# Side-chain replacements in a minibinder against a LytTR domain

The surface covered by the binder consisted of several strands and their adjoining loops in a LytTR family DNA-binding domain-containing protein from Chitinophagaceae. It mixed aromatic and aliphatic side chains with charged groups and accessible backbone. All structures and outcomes described here came from computational prediction, and none was measured.

Target sequence: MRPPFFIWQDRVLKKIQPEDVIAISSEKNYIKIFVTGNGYYLVRSTLTAALKKLPSDLIKRVHNRLAVSVNYADYIAKDHLQIEGGENPLPISRLHYRAFINSLNIIGGDDSGKKRNSRK

Starting binder, 92 residues: MTEEEREEAQRQKYIQKMVEISEKYNASDEQIAGFREVAERMNLITLTMLKNQLQNRVRKAAAAPGASFASKRRAVLNFLRDVEQHDKRARQ

Binder helix 3 lay across target Phe34, Leu66 and Leu90 and reached the loop around Asn88, while helix 4 met target Tyr30, Tyr40 and Leu42. Each round introduced replacements into the working design, the best binder up to that point, and was judged against it.

## 1. Binder positions 53, 57 and 90

Swapped into the working design, Gln53Glu/Arg57Pro/Ala90Gly impaired predicted binding. Glu53 kept contact with target Phe34 but left Asn38 and Gly39, and Pro57 lost the arginine's hydrogen bond to the Asn38 backbone. Gly90 retained its backbone bond to target Tyr30 without the alanine's packing. Proline and glycine may also have destabilized their helices.

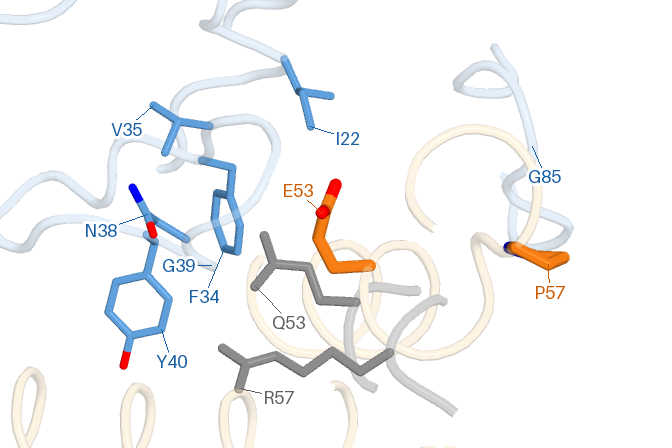
Gln53Glu/Arg57Pro near target Phe34, Asn38 and Gly39, with old side chains gray, new ones orange and target residues blue. Each close-up shows one of several predicted models, with close polar atoms joined by dashes; only those that persist from model to model count as bonds in the text.

## 2. Binder positions 51, 52 and 56

The Lys51Gln/Asn52Gln/Asn56Pro variant showed a loss of predicted affinity. In helix 3, Asn52 had hydrogen-bonded to the backbone of target Glu87 and Asn88 and to the Asn88 side chain; the longer glutamine kept only the Asn88 backbone bond. Gln51 still bonded to Asn88, but Pro56 may have distorted the helix, since binder residues 55, 57 and 59 also lost hydrogen bonds.

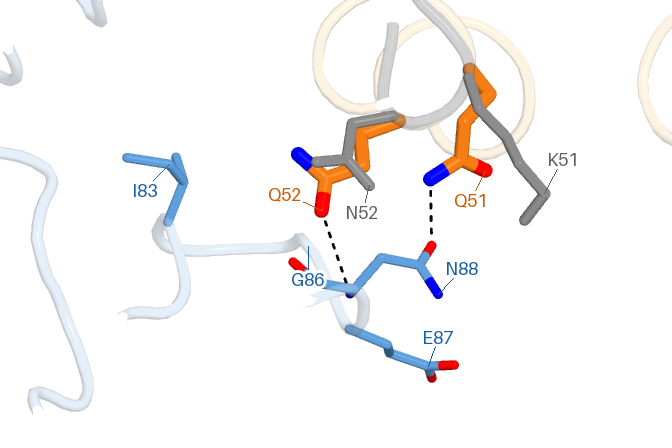
Asn52Gln/Lys51Gln beside target Gly86, Glu87 and Asn88.

## 3. Binder positions 45 and 86

With Ile45Glu/His86Asp, modelled binding was probably indistinguishable from that of the working design. Glu45, early in helix 3, preserved the packing against target His63, Arg65, Leu66 and Pro91, adding a hydrogen bond to His63 and a salt bridge to Arg65. Asp86 in helix 4 still bonded to target Tyr40 but left Leu42. Neither replacement was retained.

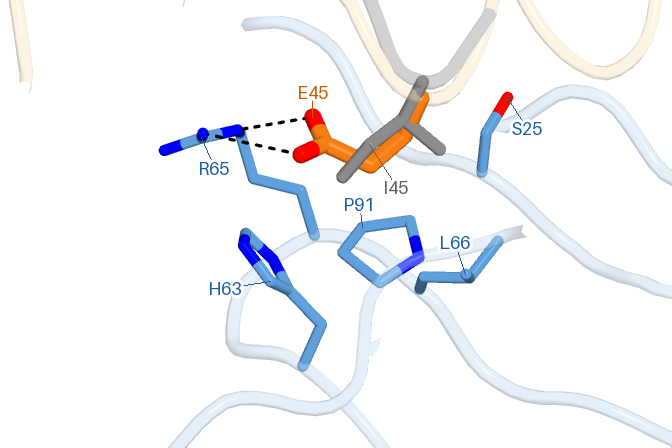
Ile45Glu among target His63, Arg65, Leu66 and Pro91.

## 4. Binder positions 52, 53 and 89

Asn52Thr/Gln53Met/Arg89Phe amounted to a predicted improvement. Met53 lay against target Asn38, Gly39 and Tyr40, and Phe89 exchanged the arginine's salt bridge with target Asp10 for contact with Leu42. Thr52 bonded to target Asn88 but lost the asparagine's backbone bonds. Added nonpolar packing plausibly outweighed the polar losses, and all three replacements entered the working design.

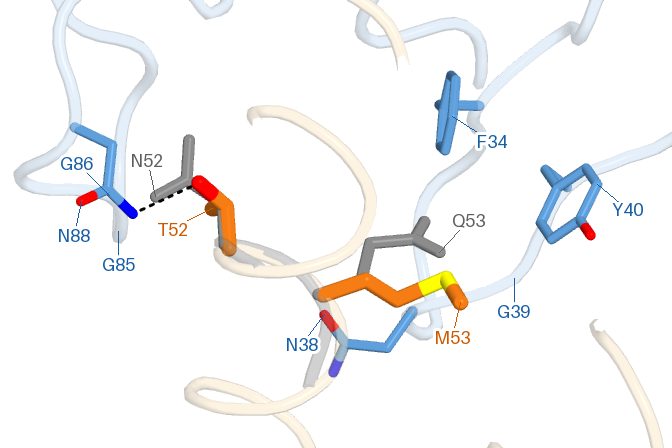
Gln53Met/Asn52Thr near target Asn38, Gly39, Tyr40 and Asn88.

## 5. Binder positions 14 and 83

Benchmarked against the working design, Tyr14Pro/Val83Ala ranked far lower for predicted binding. Tyr14 had only grazed target Asn88 and Pro89, and either residue at position 83 merely brushed target Tyr40. These contacts did not explain so large a loss; proline within helix 1 may have disturbed the binder's fold.

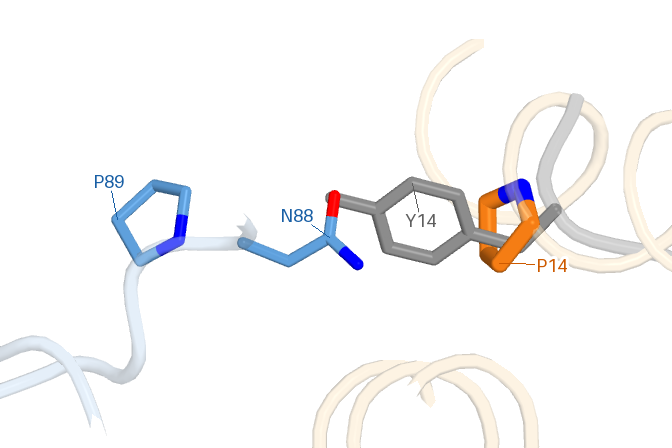
Tyr14Pro near target Asn88 and Pro89.

## 6. Binder positions 64 and 89

Were the binder to take on Ala64Ser/Phe89Ile, essentially no change in binding would be expected. Loop position 64 made no persistent target contact with either side chain. Ile89 rested against target Leu42 as phenylalanine had, suggesting that this contact did not require a ring. The working design kept Ala64 and Phe89.

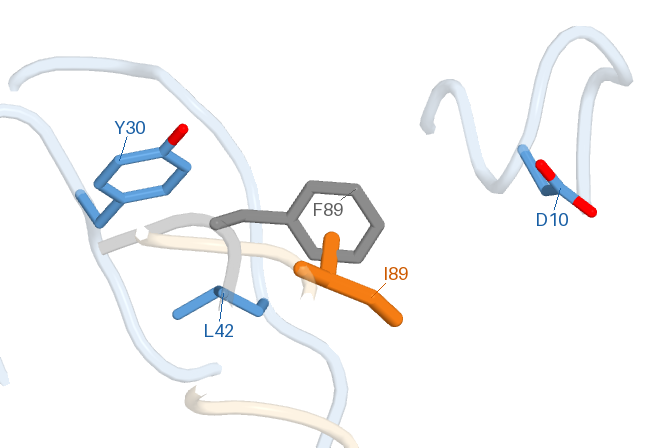
Phe89Ile with target Asp10, Tyr30 and Leu42.

## 7. Binder positions 43 and 90

Introducing Asn43Asp/Ala90Met severely impaired predicted binding. Asn43, in the loop before helix 3, had hydrogen-bonded to the backbone of target Ser26. Aspartate lacked the amide donor and placed negative charge beside target Glu27, which a new salt bridge to Arg65 apparently did not offset. Met90 added contact with target Leu42, though its own effect was not isolated.

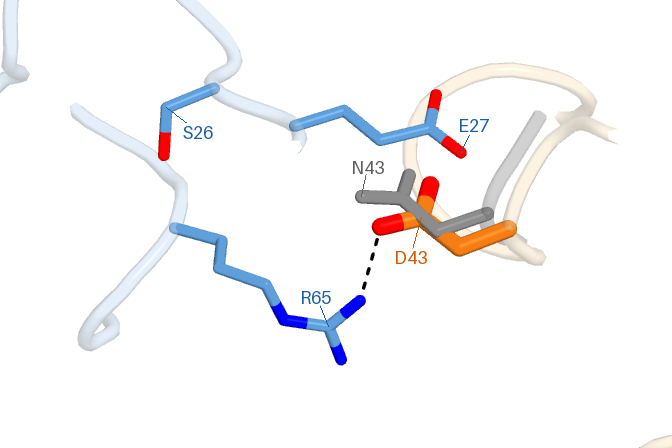
Asn43Asp beside target Ser26, Glu27 and Arg65.

## 8. Binder positions 45, 59 and 86

For Ile45Phe/Arg59Lys/His86Asp, predicted affinity fell. Phe45 touched the same target residues as isoleucine, while Lys59 lost the arginine's hydrogen bond to the target Gly85 backbone. Asp86 contacted target Tyr40 and Leu42. Binder Thr52 and Gln55 also lost bonds to target Asn88, so a looser hold on that loop may have been responsible.

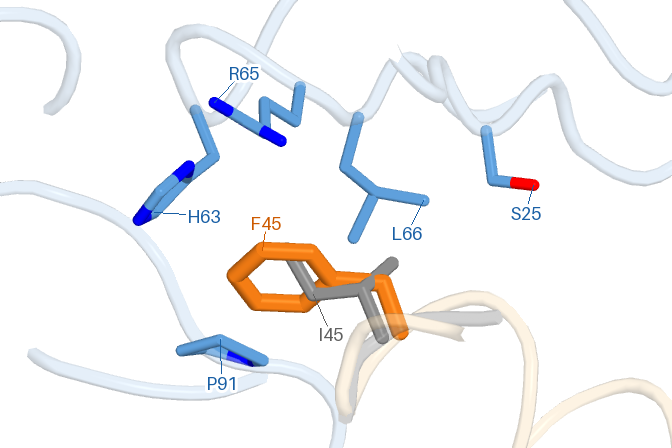
Ile45Phe among target His63, Arg65, Leu66 and Pro91.

## 9. Binder positions 45, 53 and 60

The Ile45Ala/Met53Glu/Lys60Arg variant was probably far looser than the working design, according to the prediction. Ala45 reached only target Leu66, leaving His63, Arg65 and Pro91 without its support. Glu53 gained a bond to the target Gly39 backbone but left Tyr40, and Arg60 bonded to target Asn38. The new polar contacts seemed a poor exchange for the lost packing.

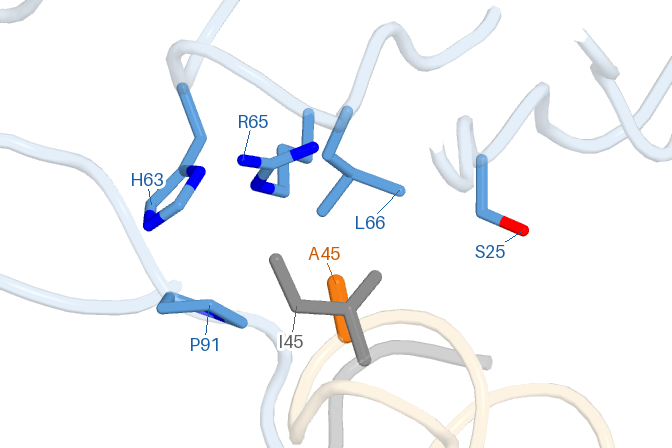
Ile45Ala with target His63, Arg65, Leu66 and Pro91.

## 10. Binder positions 45 and 60

Ile45Leu/Lys60Arg was a large predicted setback. Leucine, equal in size to isoleucine but branched differently, lost contact with target His63 and Leu66, and nearby binder Thr46 lost its bonds to target Ser25 and Glu27. Arg60 gained a salt bridge to target Glu84. Poor fit at position 45 seemed the likelier cause.

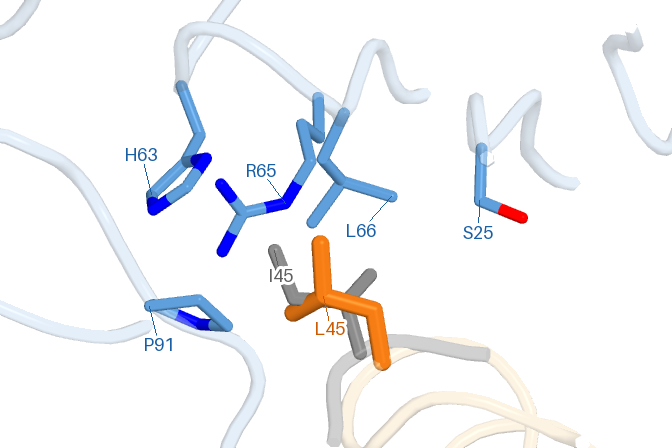
Ile45Leu near target Ser25, His63, Leu66 and Pro91.

## 11. Binder positions 49, 86 and 89

Against the working design, Met49Gln/His86Tyr/Phe89Leu ranked far lower for computed binding. The variant could not be placed reliably on the target, so its contacts were unknown. Met49 had occupied a nonpolar patch formed by target Ala23, Phe34 and Leu90, where an amide would be costly to bury, but the helix 4 replacements beside target Tyr40 and Leu42 may also have contributed.

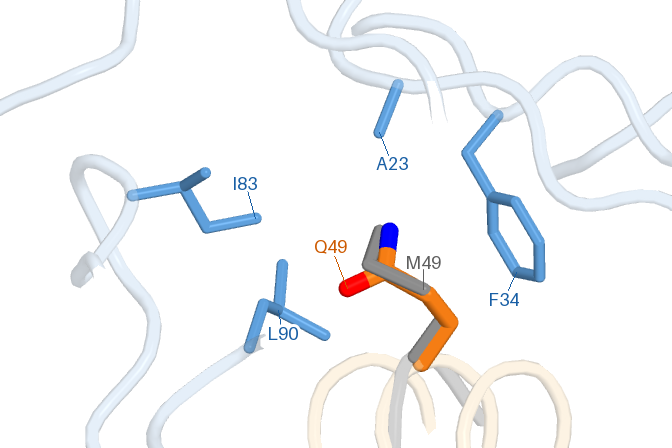
Met49Gln with target Ala23, Phe34, Ile83 and Leu90.

## 12. Binder positions 51, 57 and 86

Adopting Lys51Val/Arg57Glu/His86Gln would leave predicted binding about the same. Val51 and Glu57 gave up hydrogen bonds to target Asn88 and the Asn38 backbone, respectively. Gln86 bonded to target Gln9 and the Leu42 backbone while lying along Tyr40 and Tyr41, possibly compensating. None was carried forward.

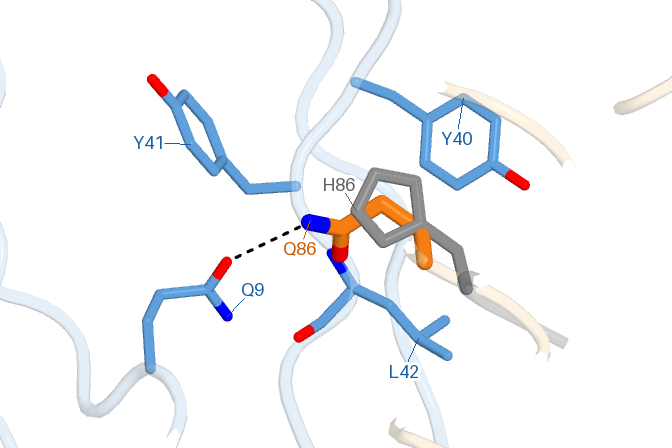
His86Gln beside target Gln9, Tyr40, Tyr41 and Leu42.

## 13. Binder positions 83 and 86

Placed in the working design, Val83Thr/His86Asp boosted predicted binding, and both were retained. Thr83, like valine, only skimmed target Tyr40. Asp86 bonded to Tyr40, contacted Leu42 and formed a salt bridge with target Lys32. That bridge offered a plausible explanation, although it had not appeared with Asp86 in rounds 3 and 8, so the benefit may have depended on neighbouring residues.

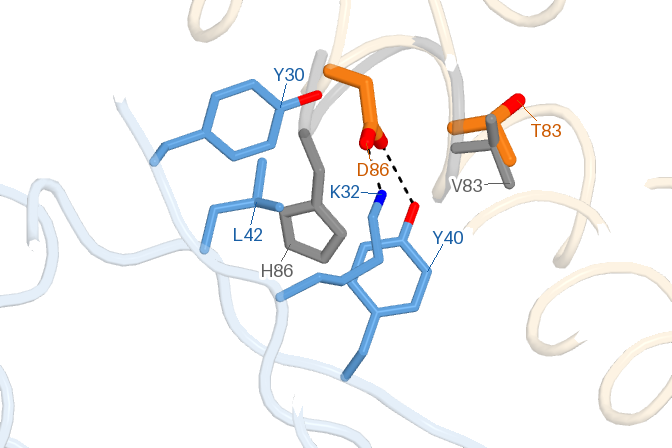
His86Asp/Val83Thr near target Lys32, Tyr40 and Leu42.

## 14. Binder positions 52 and 82

The Thr52Asn/Asp82Met variant showed a gain in predicted affinity and became the working design. The restored Asn52 recovered contact with target Gly86 and hydrogen bonds to the Glu87 and Asn88 backbone. Met82 in helix 4 traded a backbone bond to target Tyr40 for packing against Gly39 and Tyr40, while binder Gln85 gained a bond to the Tyr40 backbone. Either replacement could have helped.

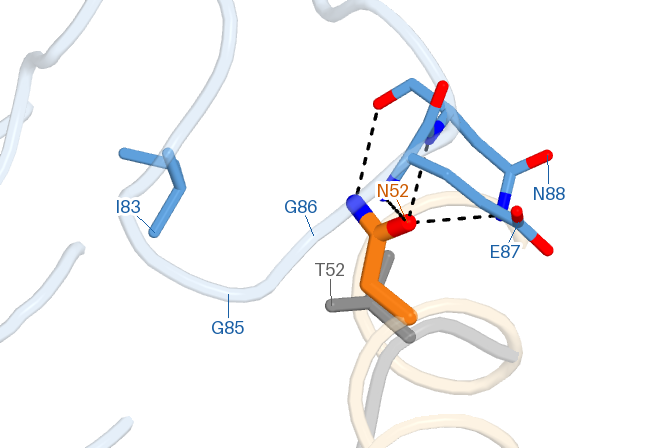
Thr52Asn beside target Gly86, Glu87 and Asn88.

## 15. Binder positions 82 and 85

With Met82Val/Gln85Tyr, the modelled complex was probably looser than the working design's. The shorter Val82 touched target Tyr40 but no longer reached Gly39. Tyr85 found no lasting contact, whereas glutamine had bonded to the Tyr40 backbone and lain against Tyr40 and Leu42. Both changes thus reduced helix 4's coverage of this strand.

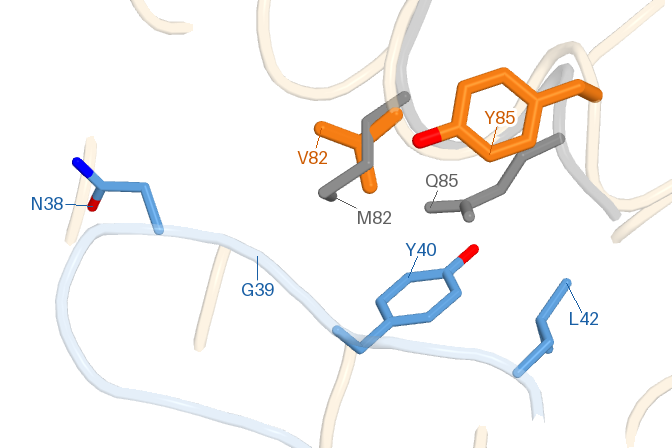
Met82Val/Gln85Tyr near target Gly39, Tyr40 and Leu42.

## 16. Binder positions 41 and 60

Arg41Gln/Lys60Arg was a neutral change in the prediction and was not kept. Position 41 in helix 2 remained at the fringe of target Glu27, and position 60 at the fringe of Asn38. The apparent tolerance of Arg60 suggested that the other replacements had driven the losses in rounds 9 and 10.

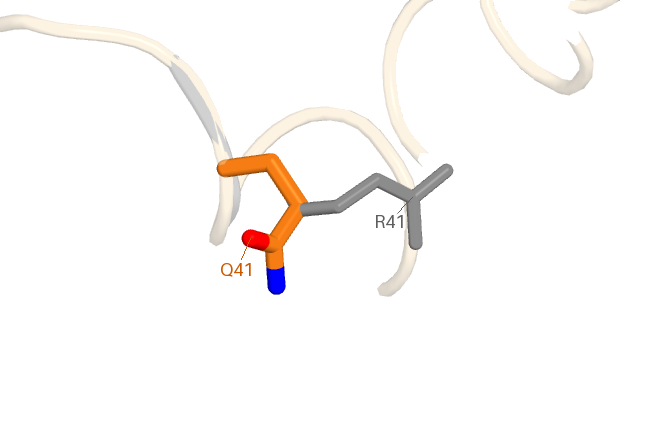
Arg41Gln, with no target residue close enough to be drawn.

## 17. Binder positions 57 and 86

Compared with the working design, Arg57Asn/Asp86Phe ranked far lower for predicted binding. Asn57 still engaged target Asn38. Phe86 lay against target Tyr40 and Tyr41 but could supply neither the Lys32 salt bridge nor the Tyr40 hydrogen bond. Although binder Asp87 took up a bridge to Lys32, the result suggested that a bulky, nonpolar ring suited position 86 poorly.

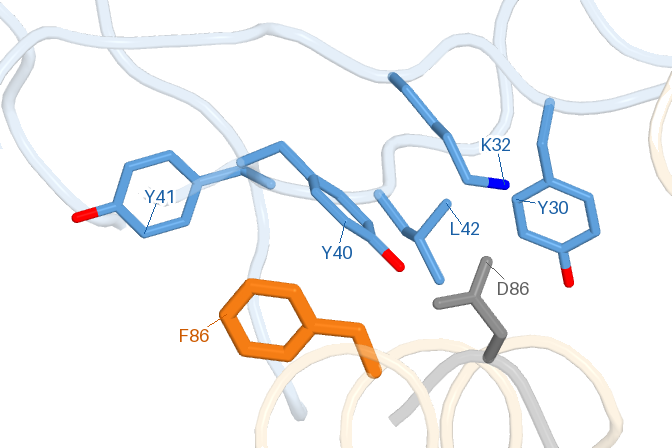
Asp86Phe among target Lys32, Tyr40, Tyr41 and Leu42.

## 18. Binder positions 46 and 89

Had the binder taken on Thr46Ser/Phe89Met, a loss of binding would have been expected. Ser46 kept the hydrogen bonds to target Ser25 and Glu27 but, lacking threonine's methyl group, lost contact with Lys32. Phe89 by then spanned target Tyr30, Leu42, Val43 and Arg44; methionine reached only the first two and lost the backbone bond to Arg44.

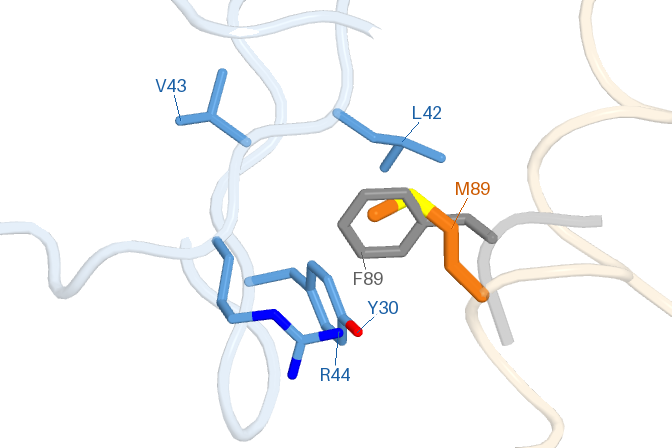
Phe89Met with target Tyr30, Leu42, Val43 and Arg44.

## 19. Binder positions 48 and 52

Substituted into the working design, Thr48Leu/Asn52Thr weakened predicted binding. Leu48 contacted target Asn88 and Leu90, as threonine had. Thr52 again forfeited the Gly86 contact and the bonds to the Glu87 and Asn88 backbone. Together with round 14, this suggested that the gain in round 4 had come despite Thr52.

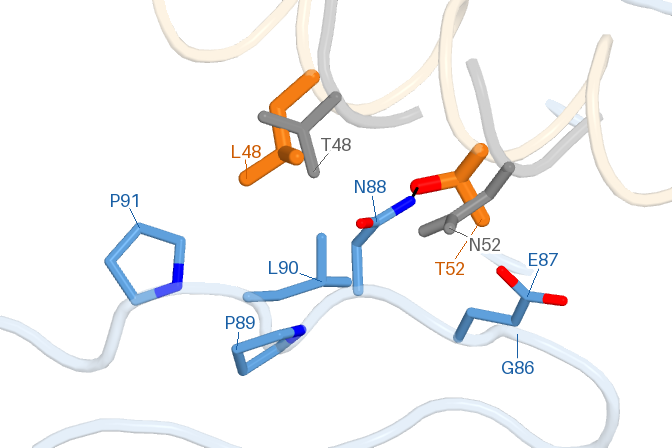
Asn52Thr/Thr48Leu beside target Gly86, Glu87, Asn88 and Leu90.

## The resulting design and the target's preferences

The best design was that of round 14, carrying Gln53Met/Asp82Met/Val83Thr/His86Asp/Arg89Phe. It ranked far above the start for predicted binding, and its interface was modelled with confidence.

Final binder: MTEEEREEAQRQKYIQKMVEISEKYNASDEQIAGFREVAERMNLITLTMLKNMLQNRVRKAAAAPGASFASKRRAVLNFLRMTEQDDKFARQ

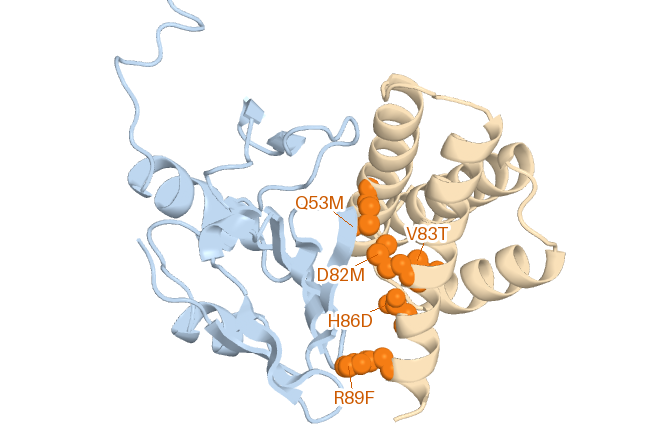
The final complex, with the target pale blue, the binder pale orange and side chains differing from the start as orange spheres.

Because replacements were always combined, individual preferences remained inferences. In and just before helix 3, the predictions favored nonpolar packing flanked by well-fitted polar groups. Ile45 covered target His63, Arg65, Leu66 and Pro91, where glutamate also appeared tolerable; Met49 and Met53 covered the region around target Phe34. Asn43 and Thr46 supplied hydrogen bonds around target Ser25 to Glu27, and Asn52, assisted by Arg59, engaged the backbone of the target's Gly85 to Asn88 loop.

In helix 4, the predictions favored Met82 and Gln85 against target Tyr40, a compact polar residue at position 86, ideally aspartate paired with target Lys32, and a sizeable hydrophobic residue such as Phe89 over target Leu42. They argued against helical prolines, an acid at position 43 beside target Glu27, alanine, leucine or phenylalanine at position 45, a polar residue at position 49, and phenylalanine or tyrosine at position 86.